The target is a DUF7000 domain-containing protein from Flavobacteriaceae.

Target sequence: MKELQQHIAEYNKQMKLGSIPKTYQKLMKYLMGLRAYFIRQYANEFVIGSFYQGYMDISYFPITPKVLKAQQLKIGLIFNHEKMQFENWLVGQNKQVQKEYWLLCKEQQWDQYPLSSTAQNSIIKHPIIKNPDFEQLDILTKTIEKETLQFITAITNTFPNR

Starting binder sequence: MVTESDFSAAELAILGLAARELGLSLSESALGSTPQDDKEAREAMGRAIIAKFPDHPEVKRLARMFMAI

In silico complex, binder last:
Amino acid sequence: MKELQQHIAEYNKQMKLGSIPKTYQKLMKYLMGLRAYFIRQYANEFVIGSFYQGYMDISYFPITPKVLKAQQLKIGLIFNHEKMQFENWLVGQNKQVQKEYWLLCKEQQWDQYPLSSTAQNSIIKHPIIKNPDFEQLDILTKTIEKETLQFITAITNTFPNR
Amino acid sequence: MVTESDFSAAELAILGLAARELGLSLSESALGSTPQDDKEAREAMGRAIIAKFPDHPEVKRLARMFMAI
């Protein structure tokens, strides 16, 4: 593909300039620190999984309330690199459970959040912070925490049971 | 055993760019899947990338590494 070679050449040029790789490293450090924050605050309430850096698409870690884990559901705290935003995702423990809940939500007309267009990768993808301010990390972290707890509460209280 | 830490930042980005040319997100399925589901998804996506870029040795190498995670 001619376009892919052009994009790789531009990527290599930007990597040599230095600002993008330094910014990426700082972003990954922030996300790992965010995971550590949630472990410190919520290890007794949430099952917090390994950090997944990804491939410039999303970076995430699971943050699942124990009650949702018992229903074979998981919640992810996601940074979407393309959209430059934080998101909360609701997913199944596996693809079969995910499809079952997605269909159940459609059948019961559950509408507290828009469902994903298909069940392939998630049940819900909910944006929580668009264009985050990385110059104010303490405020950013508290906002992510507030929005994530609101999402968890809404799911825990209203989501259909299998 | 290959892990994500075996990739440089540049290699991760190149693989991500190649996947984007196909409309794929290499990461989206992993959160809601078993380790076996993840392995199958990585293999399918890696094969699709290799098929799309037959004349790009570095992309093919990276796709094979991805499949081996």
């Amino acid at each position: 593909m001619k376009e892919l070679q052009q994009h790789i050449a531009e990527y290599n040029k930007q990597m040599k300039l230095g600002s993008i790789p330094k910014t990426y490293q700082k972003l990954m450090k922030y996300l790992m620190g965010l995971r550590a924050y949630f472990i410190r605050q919520y290890a007794n309430e949430f099952v917090i999984g390994s950090f997944y850096q990804g491939y410039m698409d999303i970076s995430y870690f699971p943050i699942t309330p124990k009650v949702l884990k018992a229903q074979q559901l998981k919640i992810g705290l996601i940074f979407n690199h393309e959209k430059m935003q934080f998101e909360n995702w609701l997913v199944g423990q596996n693809k079969q459970v995910q499809k079952e809940y997605w269909l159940l939500c459609k059948e019961q007309q559950w509408d507290q959040y828009p469902l994903s267009s298909t069940a392939q990768n998630s049940i819900i993808k909910h944006p929580i912070i668009k264009n985050p301010d990385f110059e104010q990390l303490d405020i950013l972290t508290k906002t992510i925490e507030k929005e994530t707890l609101q999402f968890i509460t809404a799911i825990t209280n209203t989501f259909p049971n299998r | 055993m290959v892990t994500e830490s075996d990739f440089s930042a540049a290699e991760l980005a190149i693989l991500g760019l190649a996947a984007r040319e196909l409309g794929l997100s290499l990461s989206e399925s992993a959160l809601g899947s078993t380790p076996q589901d993840d392995k199958e998804a990585r293999e399918a996506m890696g094969r699709a990338i290799i098929a799309k870029f037959p004349d790009h040795p570095e992309v093919k190498r990276l796709a094979r590494m991805f499949m081996a995670i």

The structures and binding outcomes described here are all computed predictions, not measurements.

What does the mutation Leu17Ile do in the binder's first helix, where leucine only grazes the target's Leu4, His7 and Tyr11? It scores below the starting design, and the binder has no dependable predicted position. Isoleucine branches next to the backbone and may suit the helix less well.

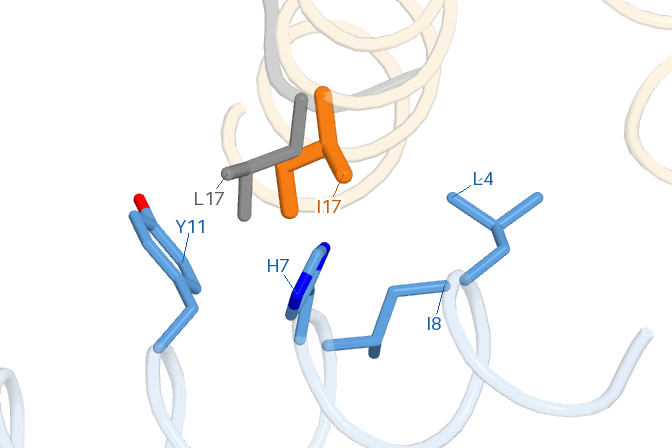
Leu17Ile near target Leu4, His7, Ile8 and Tyr11, with the old side chain gray, the new one orange and the target's residues blue. Dashes in these pictures mark polar contacts in a single prediction; the text counts only contacts that most of the models share.

How do two aromatic loop mutations, Glu4Phe and Ser29Tyr, fare together? The binder's Glu4 hydrogen-bonds to target Tyr52 and Tyr55 and rests against the latter, while Ser29 brushes target Lys95 and Asn121. The pair scores below the start. No reliable complex emerges; losing the glutamate's hydrogen bonds is a plausible cause, though either mutation could be responsible.

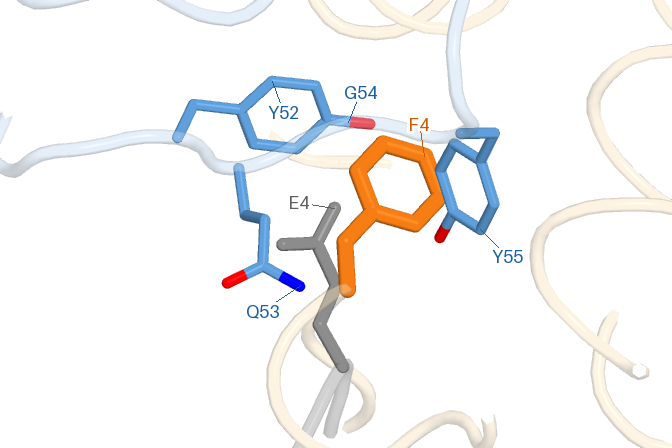
Glu4Phe, overlaid on the earlier design's pose, with target Tyr52, Gln53, Gly54 and Tyr55.

What about Ala10Val with Glu28Asn? Ala10, in the first helix, lightly touches target Tyr11. Glu28, in the binder's central loop, lies against target Trp89 and Asn121, hydrogen-bonds to that asparagine and forms a salt bridge with target Lys125. This trial scores below the start, and its placement is uncertain. Neutral asparagine cannot keep the salt bridge, but valine may also strain the helix.

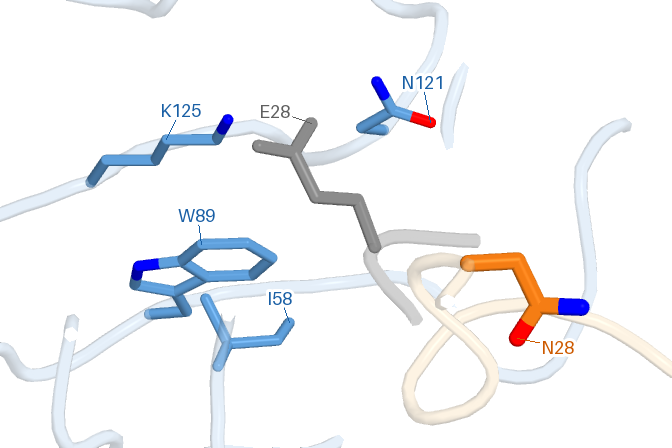
Glu28Asn with target Ile58, Trp89, Asn121 and Lys125.

Can Glu4Tyr alone, which offers a hydroxyl, stand in for the glutamate's hydrogen bonds to target Tyr52 and Tyr55? The variant scores below the start and cannot be placed with confidence. With both rings tried here faring poorly, the site probably prefers a flexible, acidic side chain.

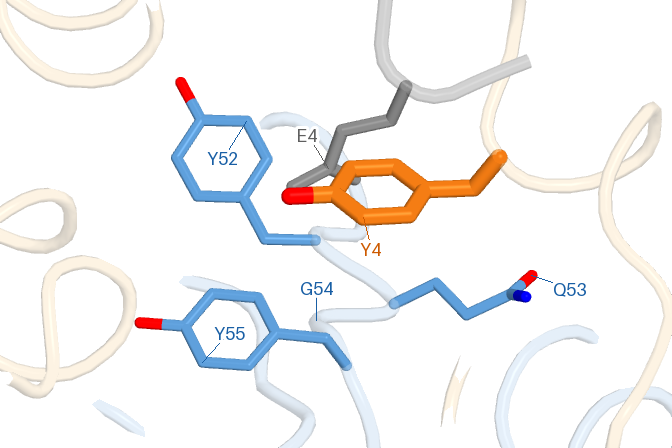
Glu4Tyr beside target Tyr52, Gln53, Gly54 and Tyr55.

What happens when Glu28Pro stiffens the loop where glutamate meets target Trp89, Asn121 and Lys125? It scores below the start, leaving the binding arrangement unresolved. Proline removes the charge and restricts the backbone, and either could matter.

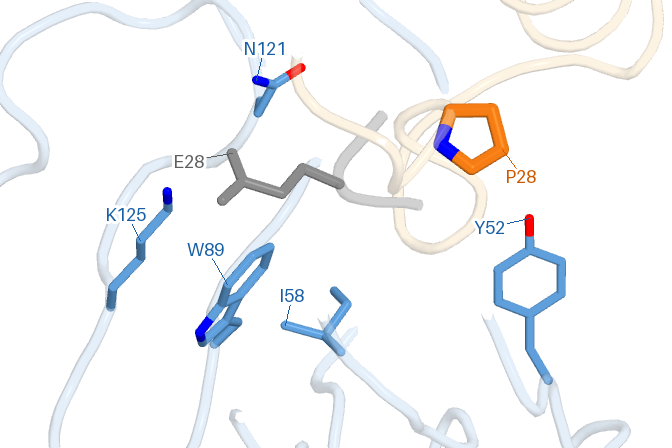
Glu28Pro, overlaid on the earlier design's pose, with target residues including Trp89, Asn121 and Lys125.

How does Leu12Arg fare, replacing a first-helix leucine that leans on target Tyr55? It scores far above the start and is carried forward as the best design so far. Arginine keeps that contact, adds target Gln53 and hydrogen-bonds to the backbone of target Gly54. Binder Phe7 and Ala13 also settle against target Tyr55 and Met56 respectively, although binder Leu31 leaves target Gly76. Arginine probably suits this target loop because its long stem can lie along the ring while its tip donates a hydrogen bond.

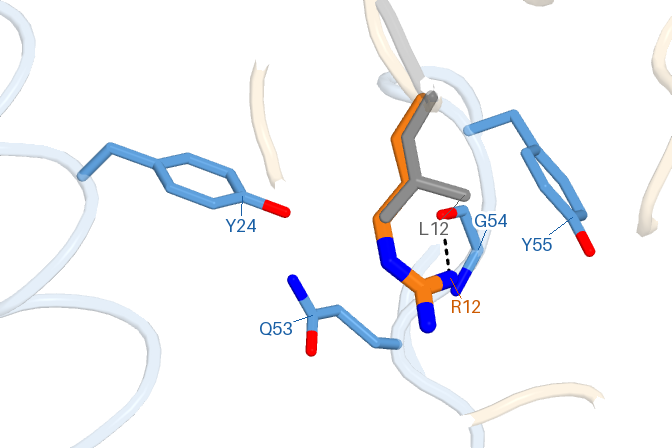
Leu12Arg with target Tyr24, Gln53, Gly54 and Tyr55.

With Arg12 in place, what do the loop mutations Gly32Thr and His56Asp bring? Gly32 skims the target's Val91 to Lys95 stretch and Gln98, and His56 hydrogen-bonds to target Gln5. The result scores below the best design so far. Threonine meets target Val91, but aspartate only grazes target Gln5 and Ile8, and binder Thr34 parts from target Asn94. These losses may outweigh the added packing.

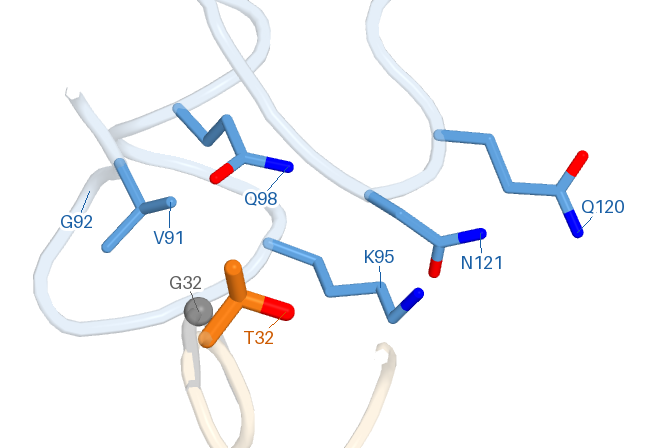
Gly32Thr with target residues including Val91, Gly92, Lys95 and Gln98.

What if Glu21Ile and Ser27Ala make two polar positions nonpolar? Glu21, in the first helix, touches target Leu4 and hydrogen-bonds to target His7, but sits near the like charge of target Glu3. Ser27, in the central loop, bonds to target Asp57 through both backbone and side chain and rests on target Ile58. Together they score far below the best design so far. Isoleucine contacts target Glu3 and Leu4, and alanine keeps the backbone bond and packing, but both side-chain hydrogen bonds vanish. Binder Ser25 and Leu26 also lose their bonds to target Asp57, and binder Glu28 leaves target Trp89, suggesting a wider loosening of the loop.

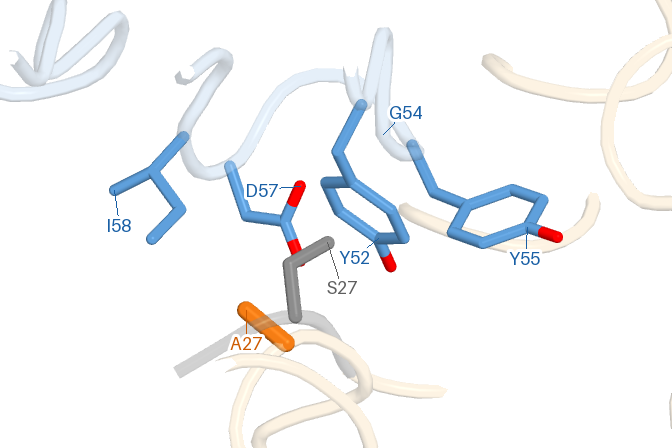
Ser27Ala with target Tyr52, Gly54, Tyr55, Asp57 and Ile58.

Would a large ring suit the spot where binder Glu28 touches target Trp89 and Asn121 and pairs with target Lys125? Glu28Trp scores far below the best design so far. The prediction settles on no trustworthy complex, perhaps because tryptophan gives up the salt bridge and needs more room.

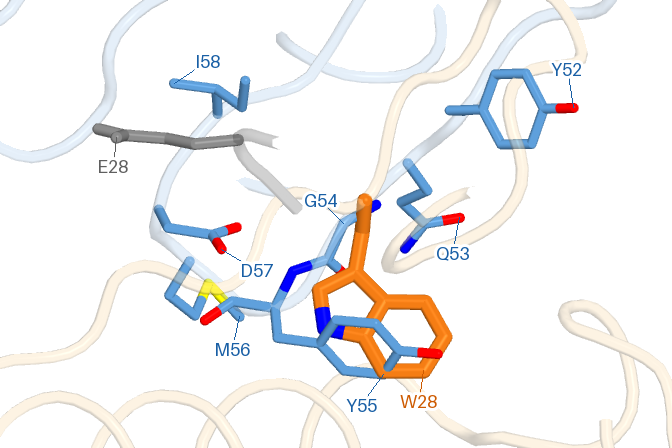
Glu28Trp, overlaid on the earlier design's pose, with target residues Tyr52 through Ile58.

How does the binder respond to Ser29Pro with Phe53Ile? Both sit in loops, Ser29 just reaching target Lys95 and Asn121, and Phe53 covering target Met1 and Leu4. This variant scores below the best design so far. Of those target residues, proline brushes only Asn121 and isoleucine keeps only Leu4. Binder Leu17 gains target Tyr11, but binder Leu31 loses target Pro62, so a reshaped loop or the missing ring could explain the drop.

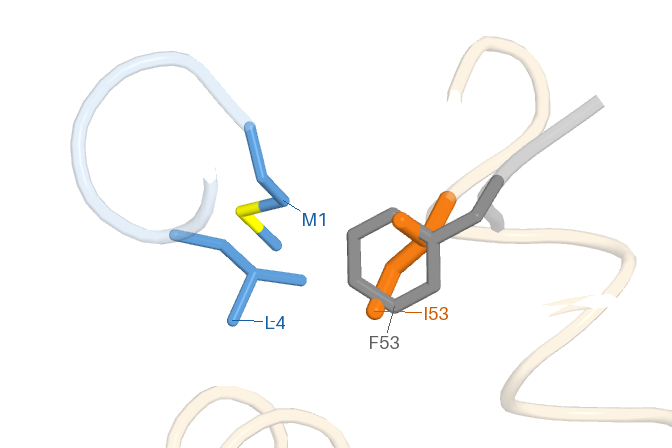
Phe53Ile beside target Met1 and Leu4.

What comes of pairing Ile14Met with Ser27Gly? Ile14, in the first helix, has only a glancing contact with target Ile8, while Ser27 holds target Asp57 and Ile58. The combination scores below the best design so far. Methionine reaches target Tyr11, but glycine retains only the backbone bond to target Asp57, and binder Thr34 loses target Asn94. Both Ser27 replacements suggest that its hydroxyl is useful, though neither is tested alone.

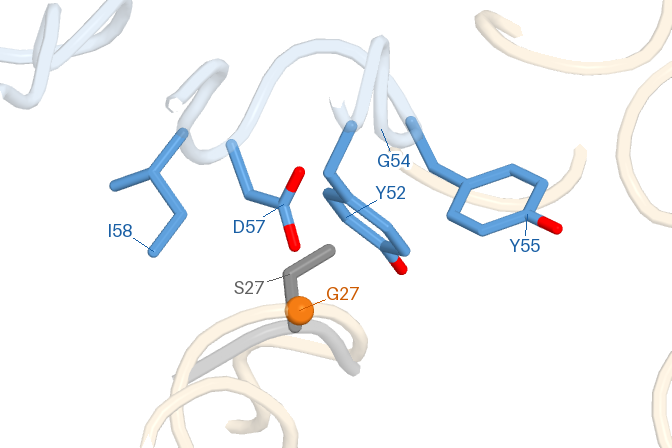
Ser27Gly with target Tyr52, Gly54, Tyr55, Asp57 and Ile58.

What do the charge changes Glu28Lys and Lys52Leu do? Glu28 pairs with target Lys125, and Lys52, in the binder's second helix, scarcely meets target Met1. The trial scores far below the best design so far and yields no secure placement. Putting a positive charge opposite the target's lysine is the likelier cause, although Lys52Leu may contribute.

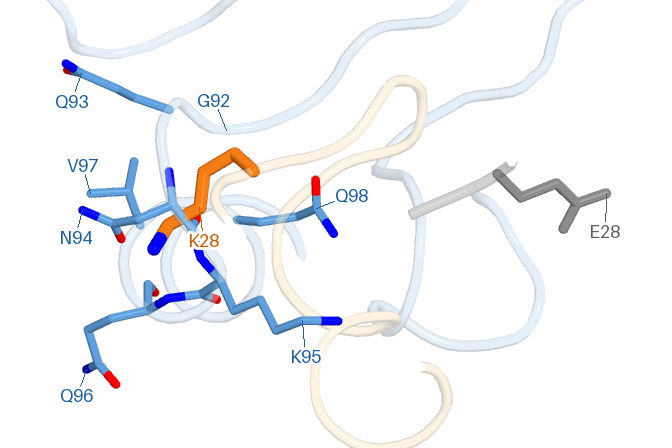
Glu28Lys, overlaid on the earlier design's pose, with target residues Gly92 through Gln98.

Does Leu24Phe matter, at a binder loop position with no consistent target contact? It scores about level with the best design so far and is not kept. Phenylalanine finds no lasting partner either, which probably explains the tie.

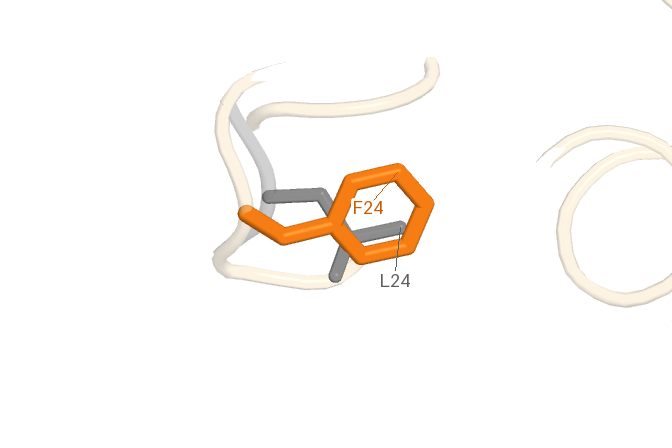
Leu24Phe, with no target residue close enough to be drawn.

What about Asp37Leu in the second helix and Val59Glu in the third, where the old residues merely brush target Lys95 and Leu4 respectively? The pair scores far below the best design so far, with no clear predicted fit. Such faint contacts do not explain the size of the drop; exchanging charged and nonpolar side chains might disturb the binder's own fold.

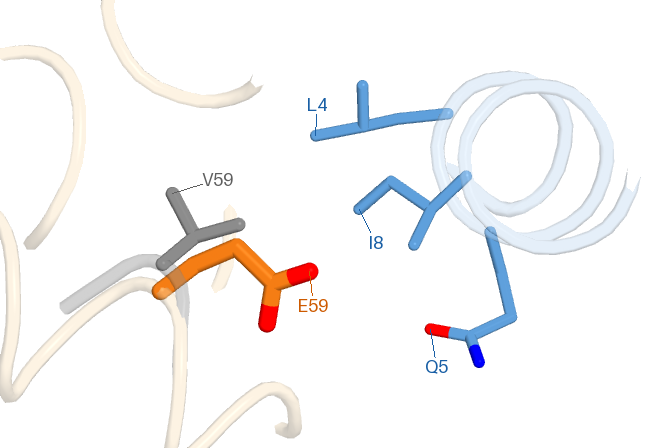
Val59Glu, overlaid on the earlier design's pose, with target Leu4, Gln5 and Ile8.

Can Glu28Phe, with a smaller ring than tryptophan, fill the glutamate's place among target Trp89, Asn121 and Lys125? It scores far below the best design so far, and its position on the target is doubtful. Every replacement tried here removes the negative charge, which points to the salt bridge as the common loss.

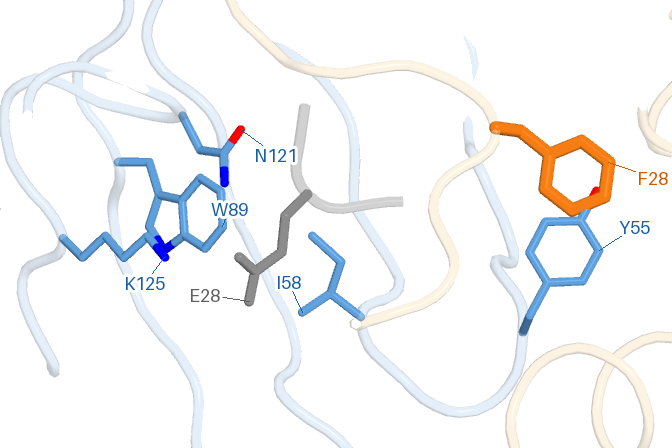
Glu28Phe, overlaid on the earlier design's pose, with target residues including Trp89, Asn121 and Lys125.

What happens when Ala10Leu and Gly16Ala enlarge two first-helix residues that graze target Tyr11 and Tyr55 respectively? The design scores below the best so far. Leucine now rests on target Tyr11, alanine meets target Tyr55 and Met56, and the backbone of binder Ala9 bonds to target Tyr11. These added contacts leave the decline unexplained.

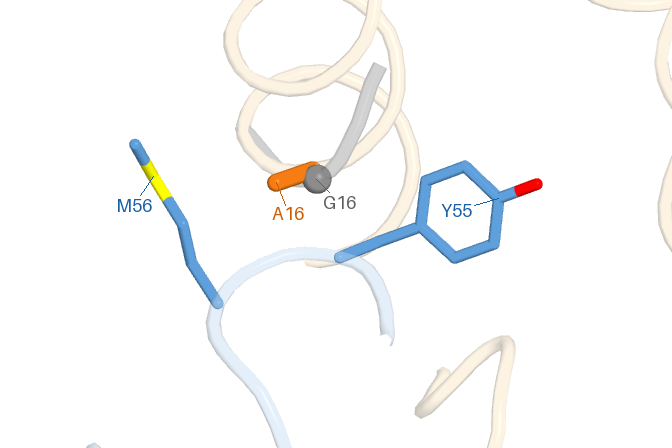
Gly16Ala beside target Tyr55 and Met56.

How do Ala9Thr and Glu21Arg fare in the same helix? Ala9 touches target Tyr24, while Glu21 contacts target Leu4 and His7 close to the acidic target Glu3. They score about the same as the best design so far, which stays unchanged. Threonine keeps alanine's contact, and arginine lies against target Glu3 but gives up the glutamate's other partners. Relief from repulsion may offset the lost hydrogen bond.

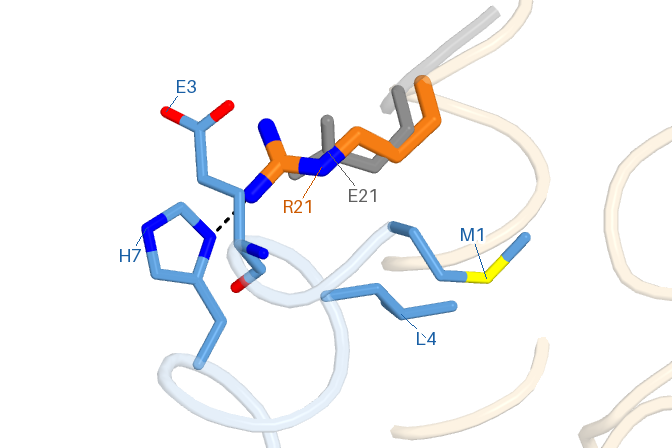
Glu21Arg with target Met1, Glu3, Leu4 and His7.

What does Leu31His do in the central loop? Leucine nestles against target Tyr60, Pro62 and Val91, and its backbone hydrogen-bonds to target Tyr60 and Lys74. The mutation scores below the best design so far. Histidine holds only target Val91, the backbone bonds disappear, and binder Thr34 slips from target Asn94. This largely nonpolar patch on the target's strands seems to fit leucine better than a flat, polar ring.

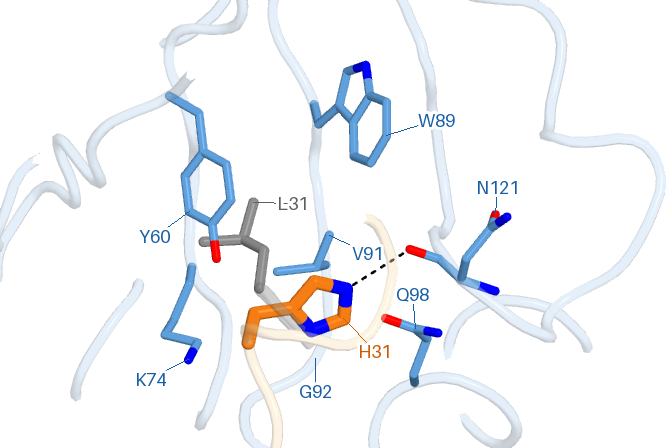
Leu31His with target residues including Tyr60, Lys74, Trp89 and Val91.

What follows from lengthening two helical side chains with Ala9Leu and Asp37Glu? Ala9 rests on target Tyr24, and Asp37 hardly reaches target Lys95. This trial scores above the best design so far, and both mutations are kept. Leucine spreads across target Met15, Pro21, Tyr24 and Met56, while glutamate meets target Asn94 and Lys95 and hydrogen-bonds to the lysine's backbone. Filling a hydrophobic patch and extending a polar group could both help, and the trial cannot separate them.

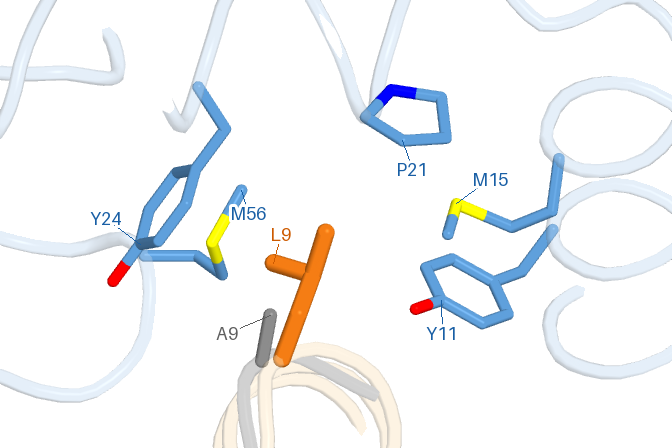
Ala9Leu with target Tyr11, Met15, Pro21, Tyr24 and Met56.

The best design overall carries Ala9Leu, Leu12Arg and Asp37Glu. It scores far above the start and has a confidently predicted interface.

Final binder sequence: MVTESDFSLAERAILGLAARELGLSLSESALGSTPQEDKEAREAMGRAIIAKFPDHPEVKRLARMFMAI

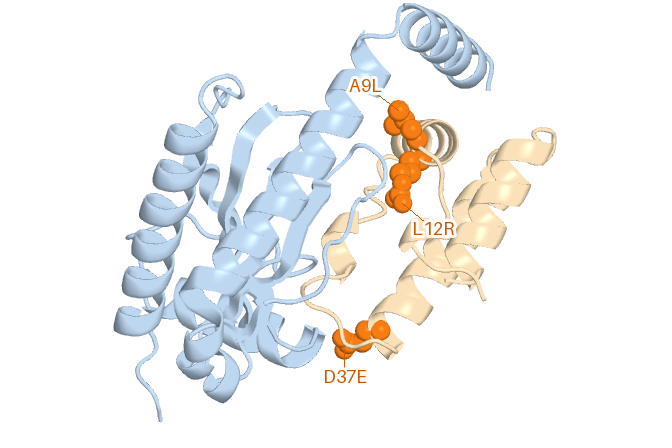
The whole final complex, with the target pale blue, the binder pale orange and the side chains changed by Ala9Leu, Leu12Arg and Asp37Glu as orange spheres.

For this target, the predictions favor a binder whose first helix combines packing with hydrogen bonding. Arginine at binder position 12, against the target's Gln53 to Tyr55 loop, has the clearest support, with glutamate at position 4 alongside it. Leucine at binder position 9, in the hydrophobic patch around target Tyr24, and glutamate at 37, reaching the backbone of target Lys95, are favored as a pair.

In the binder's central loop, the predictions favor glutamate at 28 opposite target Lys125, leucine at 31 on the target's strands, and probably serine at 27 for target Asp57. They disfavor neutral, aromatic or positive replacements for binder Glu28, aromatic rings at position 4, isoleucine at 17 and histidine at 31. Added bulk alone does not reliably improve predicted binding, especially when it costs a salt bridge or hydrogen bond.